# Nanobody substitutions against a TfoX C-terminal domain-containing protein

Target, a TfoX C-terminal domain-containing protein from Oceanospirillaceae: MVAISSLKNLGEKSAEQLLTVGIKSAEELRQVGAVEAYVLLKRHYQKGISLNFLYAMEAGLRNIHWQDITIDEKLVLQTQVEALMEIYQNYDKL

Starting nanobody, numbered sequentially along the chain: QVQLVESGGGLVQAEGSLRLSCLVSGDLLGVYPAGWYRQAPGKQREFVARIYVLGGTTYADSVRGRFTISKDNSKKTLYLQMGSLQPEDTAVYYCRLEGKTDYWGQGTQVTVSS

In silico complex, binder last:
């Protein structure tokens, strides 16, 4: 079982936050993916979850520094977050 | 209304297998994280497995490698394939949709005999 805090760009605070949304290991973060993990965090905490956390998780899963995520990759990630957020928001209104 | 109906529980010998199903009303499996929980006699309800909107899965440590959660959105069904069953897996199993409002099924009994 690989700890989340052992991934590049992620530390103990990141691991604690991910645990609150049910993601307890690097393997589980890889299964869920950075995009959905970010959406779960954003919904859970309501505020204080920045796009830098999204980039940190994606980069950590790729074992690169979060600053090395390219602009094109950031746009893809943001688009995926927006689509998934809309799915979650539409069902919250029920 | 949201409805969740579990099926597939029963009595099985140790080391045996069962597949649980949960029929979910509407198209909600595609748009909510969904999961299985269980409650053994005298214990608190505990997490077993979850499948997320984009298809990622997570498991309790006690079932990892033995249980597999899956879903078929076209059949509106959430599944739990349980293998290598042990007496400690004996419990009522519940399916759950994890939205803003939690939705739970009524449960299905699984009994594993030694």
């Amino acid at each position: 079982m690989v700890a989340i805090s052992s991934l590049k760009n992620l530390g103990e605070k990141s691991a604690e936050q991910l645990l609150t949304v049910g993601i307890k290991s690097a393997e589980e973060l890889r299964q869920v993916g950075a995009v959905e993990a970010y959406v779960l965090l954003k919904r859970h905490y309501q505020k204080g979850i920045s796009l830098n956390f999204l980039y940190a998780m994606e980069a950590g899963l790729r074992n690169i520094h979060w600053q090395d995520i390219t602009i094109d990759e950031k746009l893809v990630l943001q688009t995926q977050v927006e689509a998934l957020m809309e799915i979650y928001q539409n069902y919250d209104k029920l | 209304q949201v409805q969740l109906v579990e099926s597939g529980g029963g009595l099985v010998q140790a080391e045996g297998s069962l597949r649980l199903s949960c029929l979910v009303s509407g198209d909600l499996l595609g748009v909510y994280p969904a999961g299985w929980y269980r409650q053994a006699p005298g214990k608190q309800r505990e997490f077993v497995a979850r499948i997320y909107v984009l298809g990622g899965t997570t498991y309790a440590d006690s079932v990892r490698g033995r249980f597999t959660i899956s879903k078929d959105n076209s059949k509106k069904t959430l599944y739990l394939q349980m293998g290598s069953l042990q007496p400690e897996d004996t419990a009522v199993y519940y399916c759950r949709l994890e939205g803003k409002t939690d939705y739970w099924g009524q449960g299905t009994q699984v009994t594993v005999s030694s």

All structures and outcomes here were computed, and none has been confirmed by experiment.

## CDR1 and CDR2 against the target's helices

Step 1 tried Y32F/L54W. Binder Tyr32 in CDR1 lay against target Tyr91 and hydrogen-bonded to its backbone. Binder Leu54 in CDR2 touched target Glu36 and Leu84, with a backbone hydrogen bond to Glu36. The variant ranked far worse than the start and could not be placed reliably. Tryptophan may have been too bulky, though the lost hydroxyl could also have mattered.

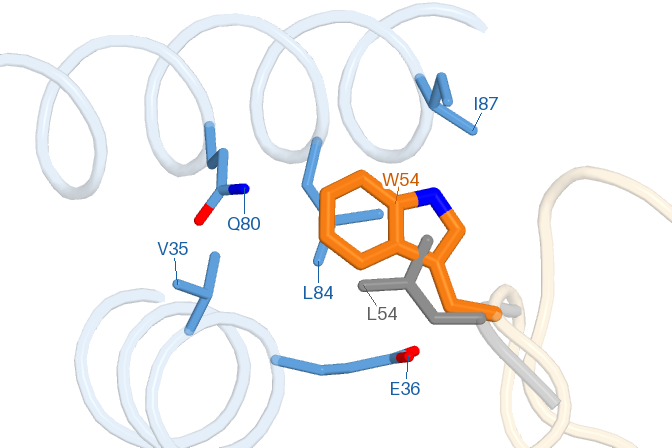
L54W near target Glu36, Leu84 and Ile87, with the old side chain gray, the new one orange and target residues blue. These views use one predicted model apiece and draw its polar contacts as dashes; the discussion ignores those that don't recur across predictions.

Step 2 made Y32R/G99S in the starting design. Binder Tyr32 still leaned on target Tyr91, while Gly99 in CDR3 had no steady partner. The modelled interaction got stronger, making this the best design so far. Arg32 kept the Tyr91 contacts and added a salt bridge to target Asp92 and a hydrogen bond to the Tyr88 backbone, despite the nearby positive charge of Arg43. Binder Ser99 grazed target Tyr91 and Leu94, and binder Tyr103 bonded to the Leu94 backbone. Either substitution could have helped by engaging the target's C-terminal end.

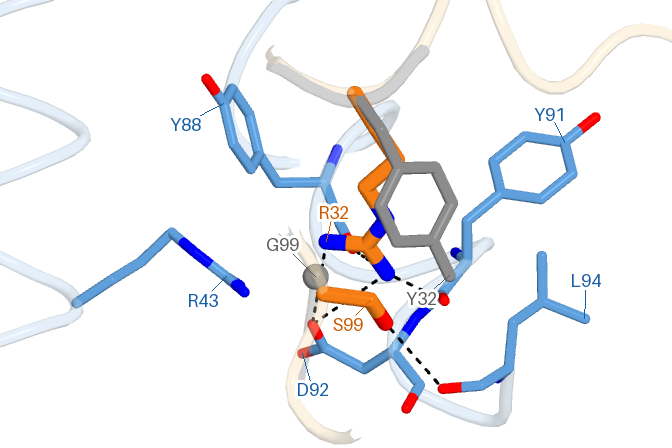
Y32R/G99S with target Arg43, Tyr88, Tyr91, Asp92 and Leu94.

Step 3 introduced R50K/V53P. Binder Arg50 only brushed target Gly22, whereas Val53 rested on target Leu84 and Tyr88 and hydrogen-bonded through its backbone to Glu36. The pair came out far behind in the prediction, with no dependable pose. Proline lacks an amide hydrogen to donate, so it plausibly broke the Glu36 bond.

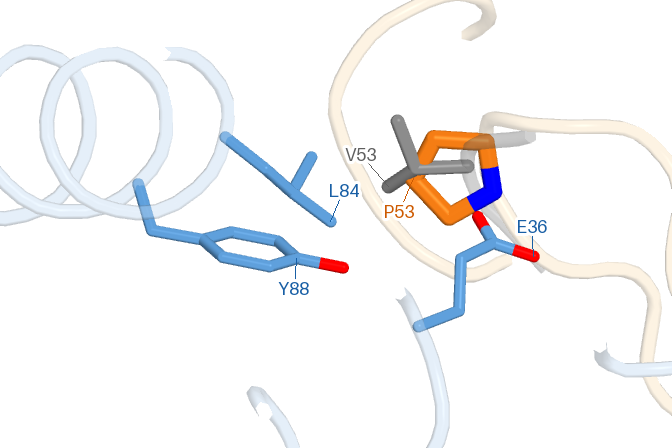
V53P with target Glu36, Leu84 and Tyr88.

Step 4 tested R32N/T58W. Binder Arg32 bound target Tyr88, Tyr91 and Asp92, and Thr58 sat against target Glu28. The modelled interaction became much weaker. Asn32 retained only contact with Tyr91, while Trp58 spread over target Glu27 and Glu28. The pose shifted: binder Arg50 and Tyr52 took up Glu28, and the framework lost its salt bridges, Asp61 to target Lys24 and Arg64 to Glu28. The large indole may have displaced the nanobody just as position 32 lost its grip.

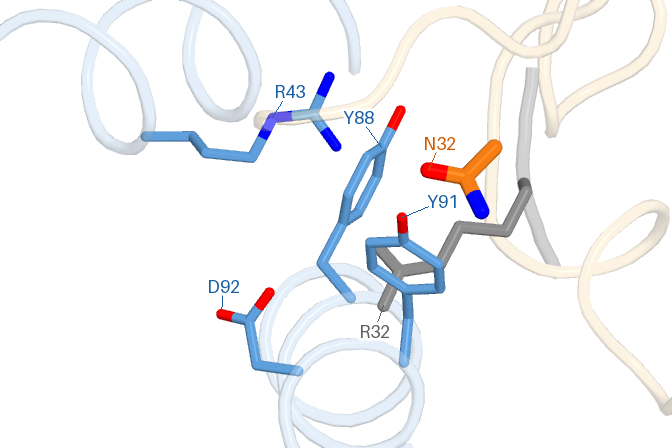
R32N with target Arg43, Tyr88, Tyr91 and Asp92.

## The hydrophobic patch and the target's C terminus

Step 5 combined Y52F/T101G. Binder Tyr52 covered target Val32, Glu36 and Leu40, and Thr101 had no lasting contact. The variant ranked better and became the best design so far. Phe52 covered the same largely hydrophobic patch without a hydroxyl to bury. Binder Gly101 and Lys100 formed backbone-to-backbone hydrogen bonds with target Leu94, and Ser99 settled against it, although Tyr103 lost its bond there. Glycine's flexibility may have let CDR3 approach more closely, but the two effects were not separated.

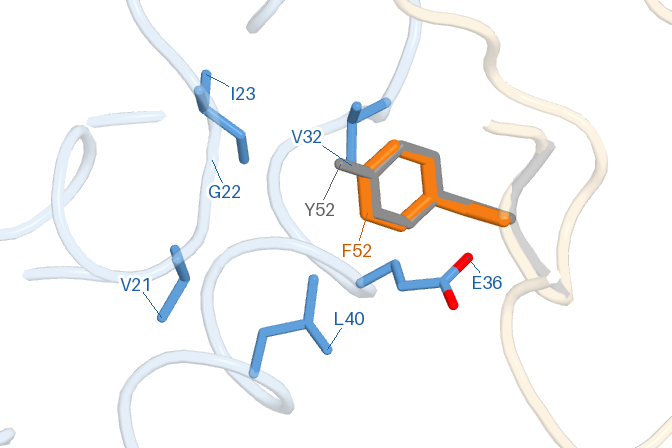
Y52F with target Val21, Val32, Glu36 and Leu40.

Step 6 applied R32L/Y59E. Binder Arg32 touched target Tyr88 and Tyr91 and paired with Asp92, close to Arg43. Binder Tyr59 skimmed target Lys24 and Glu28. The change was predicted to strengthen binding and was carried forward. Leu32 nestled against target Asn90, Tyr91 and Leu94, and the Glu59 backbone bonded to Lys24 and Glu28. Binder Val31 moved from Tyr91 to Asn90, Ser99 gained Tyr91, and Arg64 gave up its Glu28 salt bridge while reaching target Met1. Nonpolar contact, relief from Arg43 repulsion and the new backbone bonds may together have outweighed the lost salt bridges.

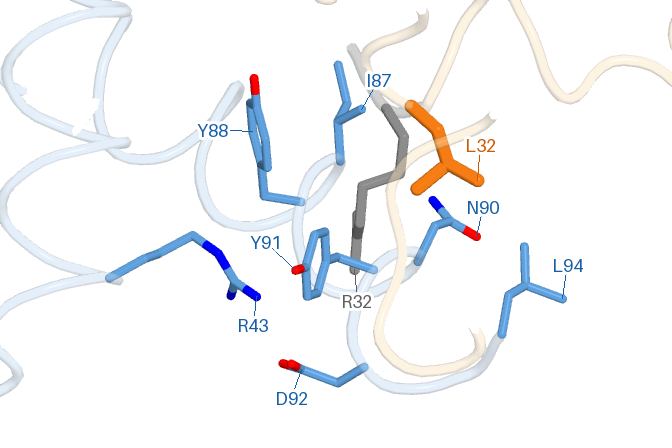
R32L with target Arg43, Asn90, Tyr91, Asp92 and Leu94.

Step 7 tried P33L/S99Y. Binder Pro33 rested on target Tyr88, while Ser99 touched Tyr91 and Leu94 and bonded to the Leu94 backbone. The design ranked far worse. Leu33 additionally reached target Leu40, and Tyr99 left Leu94 for Tyr91 and Asp92. Binder Val31 and Leu32 lost target Asn90, and Glu59 lost its bond to Glu28. The larger side chains probably disturbed the fit of neighboring residues.

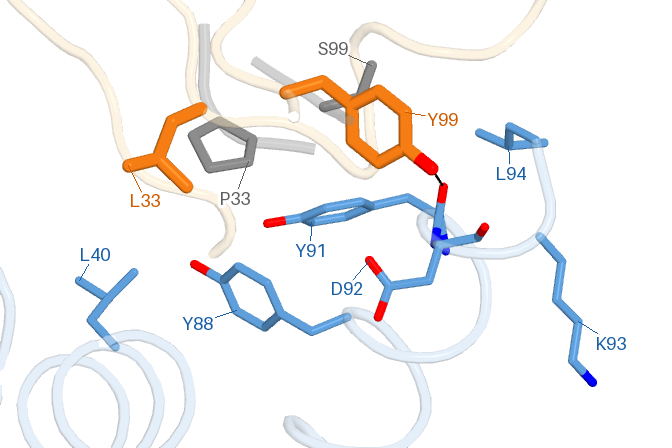
P33L/S99Y with target Leu40, Tyr88, Tyr91, Asp92 and Leu94.

Step 8 made G55L/E98P. Binder Gly55 lightly touched target Glu36, as Glu98 did target Tyr91. The variant fell far behind in the prediction and found no reliable placement. Such faint contacts did not explain this; both substitutions may have strained their loops.

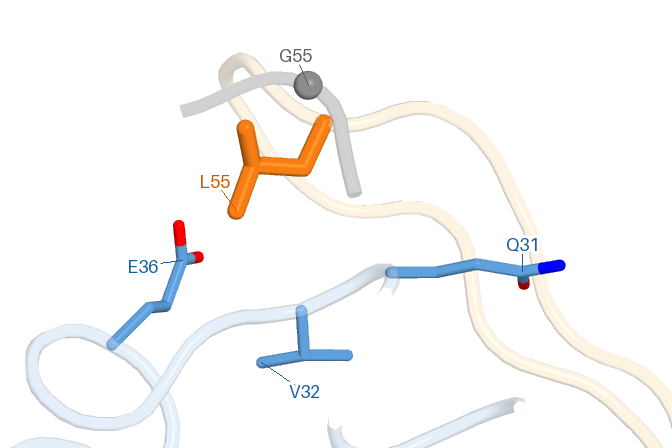
G55L with target Gln31, Val32 and Glu36.

Step 9 restored two starting residues with F52Y/S99G. Binder Phe52 lay over target Val32, Glu36 and Leu40, and Ser99 held Tyr91 and Leu94. The modelled interaction weakened sharply. Tyr52 kept the same partners, but Gly99 made no stable contact. Binder Lys100 lost its backbone bond to target Tyr91, and CDR1 let go of Asn90. This suggested that serine helped seat CDR3, although the returning hydroxyl at position 52 could have shared the cost.

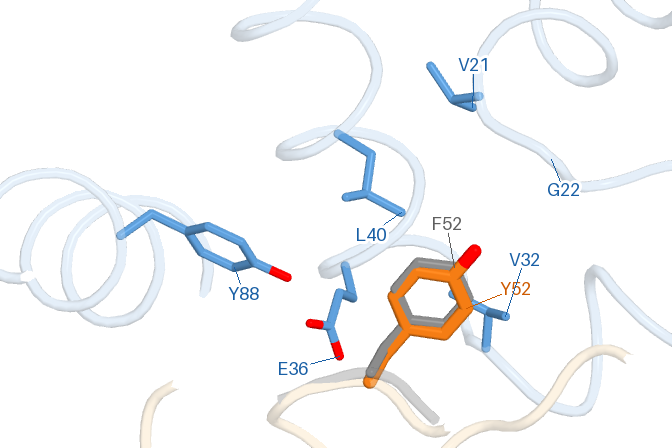
F52Y with target Val32, Glu36, Leu40 and Tyr88.

## CDR2 around Glu36

Step 10 tested P33T/L54I. Binder Pro33 met target Tyr88, and Leu54 met Glu36 and Leu84. The pair ranked far worse, leaving the pose uncertain. Isoleucine branches nearer the backbone than leucine and may have crowded the Glu36 bond, while threonine gave up proline's rigidity.

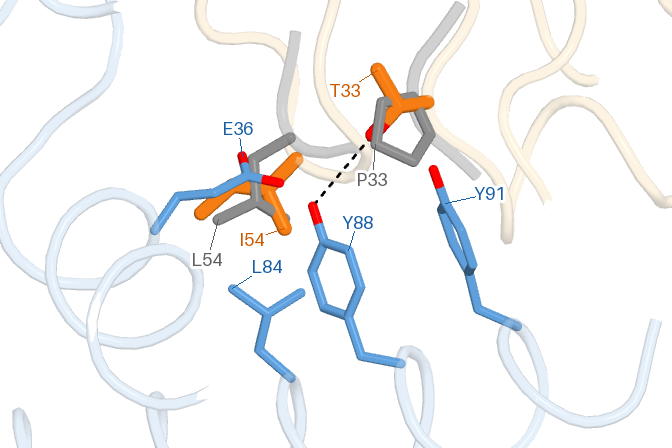
P33T/L54I with target Glu36, Leu84, Tyr88 and Tyr91.

Step 11 introduced V53T/G56R. Binder Val53 contacted target Leu84 and Tyr88 and bonded to Glu36; Gly56 just brushed target Gln31 and Val32. Binding was predicted to weaken greatly, and no trustworthy pose emerged. Threonine would put a hydroxyl against a nonpolar surface, and arginine may not have fitted in place of glycine.

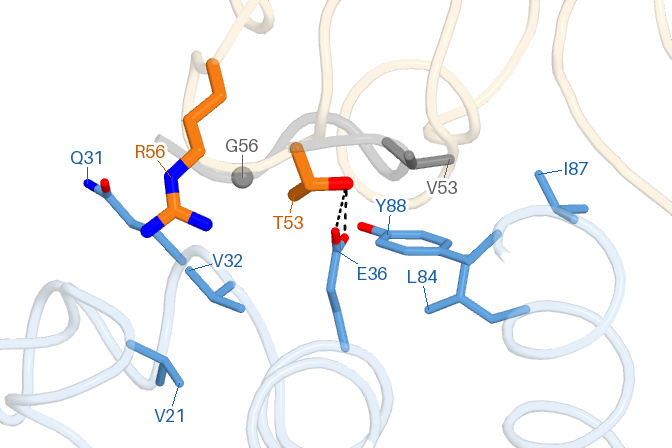
V53T/G56R with target Gln31, Val32, Glu36, Leu84 and Tyr88.

Step 12 paired L54N/S99W. Binder Leu54 sat against target Glu36 and Leu84, and Ser99 against Tyr91 and Leu94. The variant came out far behind, without a credible predicted complex. Asparagine would offer Leu84 little hydrophobic contact, and tryptophan might overfill serine's space.

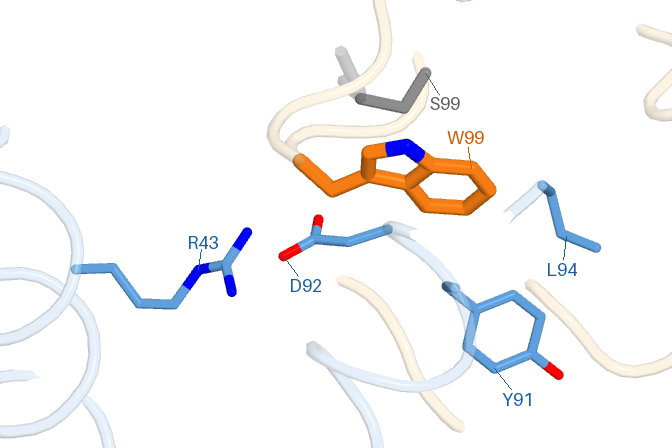
S99W with target Arg43, Tyr91, Asp92 and Leu94.

Step 13 tried F52I/E59G. Binder Phe52 spanned target Val32, Glu36 and Leu40, and the Glu59 backbone bonded to Lys24 and Glu28. The modelled interaction was much weaker. Ile52 no longer reached Leu40, whereas Gly59 preserved the backbone bonds. Binder Arg50 gained a bond to the target Val21 backbone, but CDR1 lost Asn90 and Lys100 lost Tyr91. Poorer coverage of the hydrophobic patch was a likely cause, though glycine may also have loosened the chain.

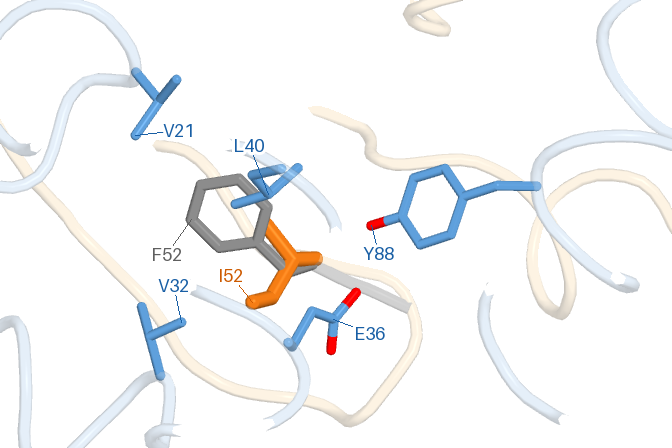
F52I with target Val21, Val32, Glu36, Leu40 and Tyr88.

Step 14 made L54F/Y103F. Binder Leu54 touched target Glu36 and Leu84, and Tyr103 was again bonded to the Leu94 backbone in the best design so far. The result ranked far worse. Phe54 kept Glu36 but lost Leu84, and Phe103 touched Leu94 without a hydrogen bond. CDR1 slid from target Ile87 and Asn90 toward Tyr91. A flat ring apparently fitted Leu84 less well than leucine, and the missing hydroxyl may have added to the loss.

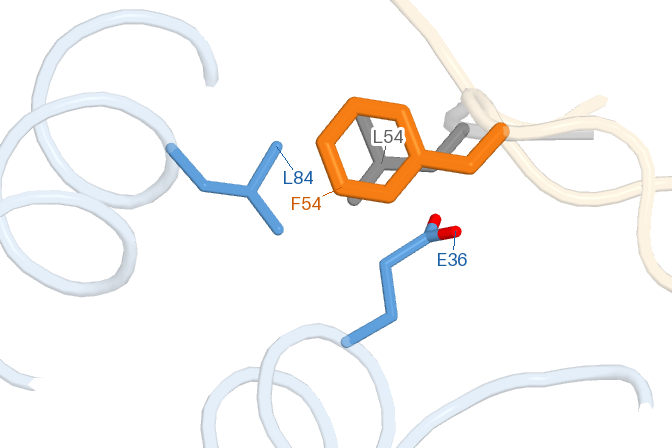
L54F with target Glu36 and Leu84.

Step 15 brought together F52I/L54N. Binder Phe52 and Leu54 flanked target Glu36, reaching Leu40 and Leu84 respectively. The combination was predicted to weaken binding severely and gave no reliable pose. It probably thinned the hydrophobic contact on both sides of Glu36.

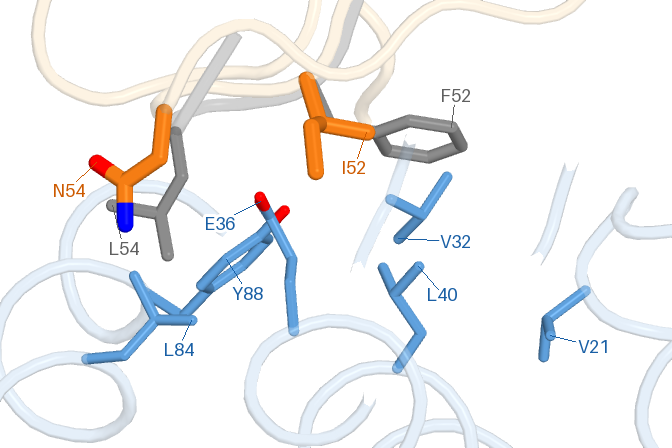
F52I/L54N laid onto the earlier design's pose, with target Val32, Glu36, Leu40 and Leu84.

Step 16 tested L32S/V53R. Binder Leu32 lay against target Asn90, Tyr91 and Leu94, and Val53 against Leu84 and Tyr88, with its backbone bonded to Glu36. The variant trailed far behind in the prediction and could not be positioned with confidence. Serine was probably too short to reach Tyr91 well, and arginine too long and charged for valine's site.

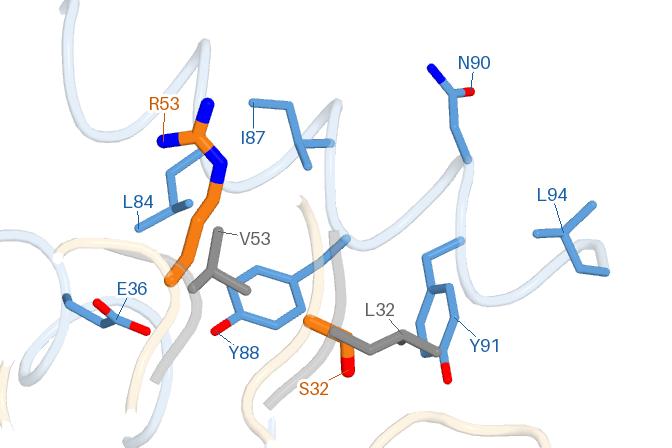
L32S/V53R with target Glu36, Leu84, Tyr88, Asn90, Tyr91 and Leu94.

## The flanks near Glu28 and Leu94

Step 17 applied T57Q/S99W. Binder Thr57 grazed target Glu28, Gln31 and Val32, while Ser99 held Tyr91 and Leu94. The design ranked far worse, with an unresolved pose. Trp99 had now accompanied this outcome with different partners, which pointed toward excess bulk without proving it.

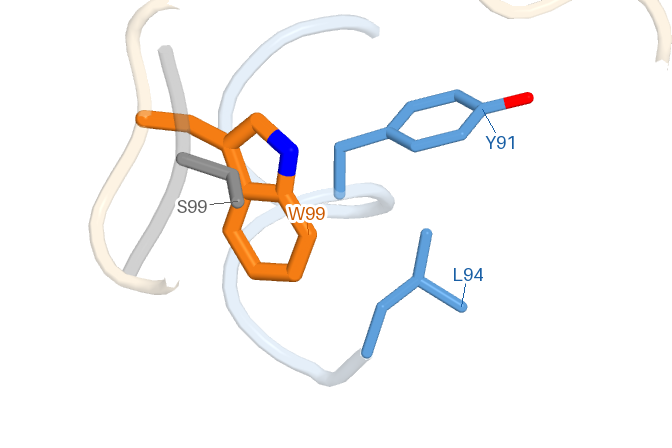
S99W with target Tyr91 and Leu94.

Step 18 tried T58S/K100S. Binder Thr58 touched target Glu28, and the Lys100 backbone bonded to that of Tyr91. The modelled interaction became far weaker. Ser58 added hydrogen bonds to target Glu28 and the Gly22 backbone, and Ser100 bonded to Asp92 and Leu94 in place of Tyr91. Meanwhile CDR1 lost Asn90 and binder Glu59 lost its Glu28 bond. The new bonds seemingly came at the expense of a better overall fit.

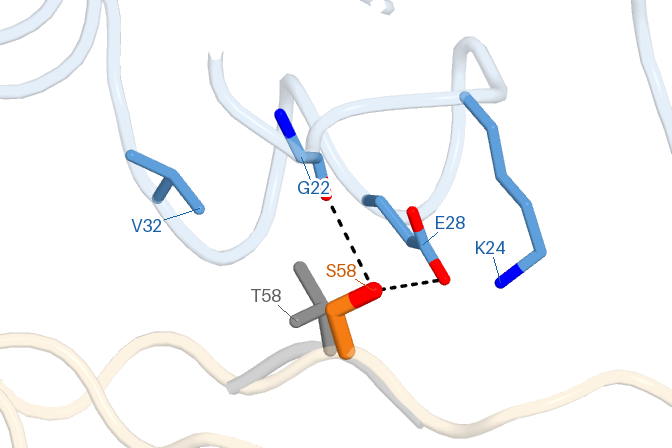
T58S with target Gly22, Lys24, Glu28 and Val32.

## What the target wants from a binder

The best design overall came from step 6 and carried Y32L/Y52F/Y59E/G99S/T101G. It ranked far better than the start, with a confidently predicted interface.

Final nanobody: QVQLVESGGGLVQAEGSLRLSCLVSGDLLGVLPAGWYRQAPGKQREFVARIFVLGGTTEADSVRGRFTISKDNSKKTLYLQMGSLQPEDTAVYYCRLESKGDYWGQGTQVTVSS

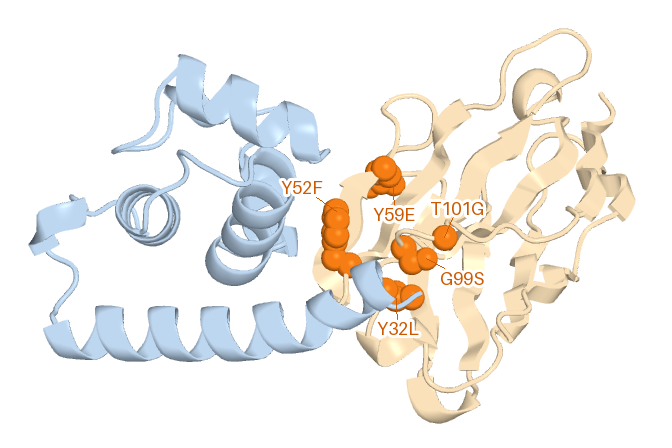
The final complex, with the target pale blue, the binder pale orange and side chains that differ from the start as orange spheres.

Because substitutions came in pairs, individual preferences remained inferences. The predictions favored a hydrophobic CDR2 core around target Glu36: an aromatic ring at binder position 52 over Val32 and Leu40, Val53 against Leu84 and Tyr88, and Leu54 against Leu84, with the backbones of positions 53 and 54 bonded to Glu36. Every variant that altered either of those two positions ranked far worse.

At the target's C-terminal end, the predictions favored Val31 and Pro33 beside target Ile87 and Tyr88, and a side chain at binder position 32 large enough to lie along Tyr91, leucine in the best design. In CDR3, they favored small Ser99, flexible Gly101 and the Tyr103 hydroxyl at target Leu94, with the Lys100 backbone bonded to Tyr91. On the other flank, binder Thr58, the Glu59 backbone and Asp61 held target Glu28 and Lys24.

The predictions argued against large aromatics at binder positions 54, 58 and 99, polar residues at 53 and 54, added bulk at Gly55 or Gly56, and new prolines in the contact loops. Extra hydrogen bonds were no guarantee of improvement, and every variant of the final design that kept a pose yet ranked worse had lost CDR1's contact with target Asn90.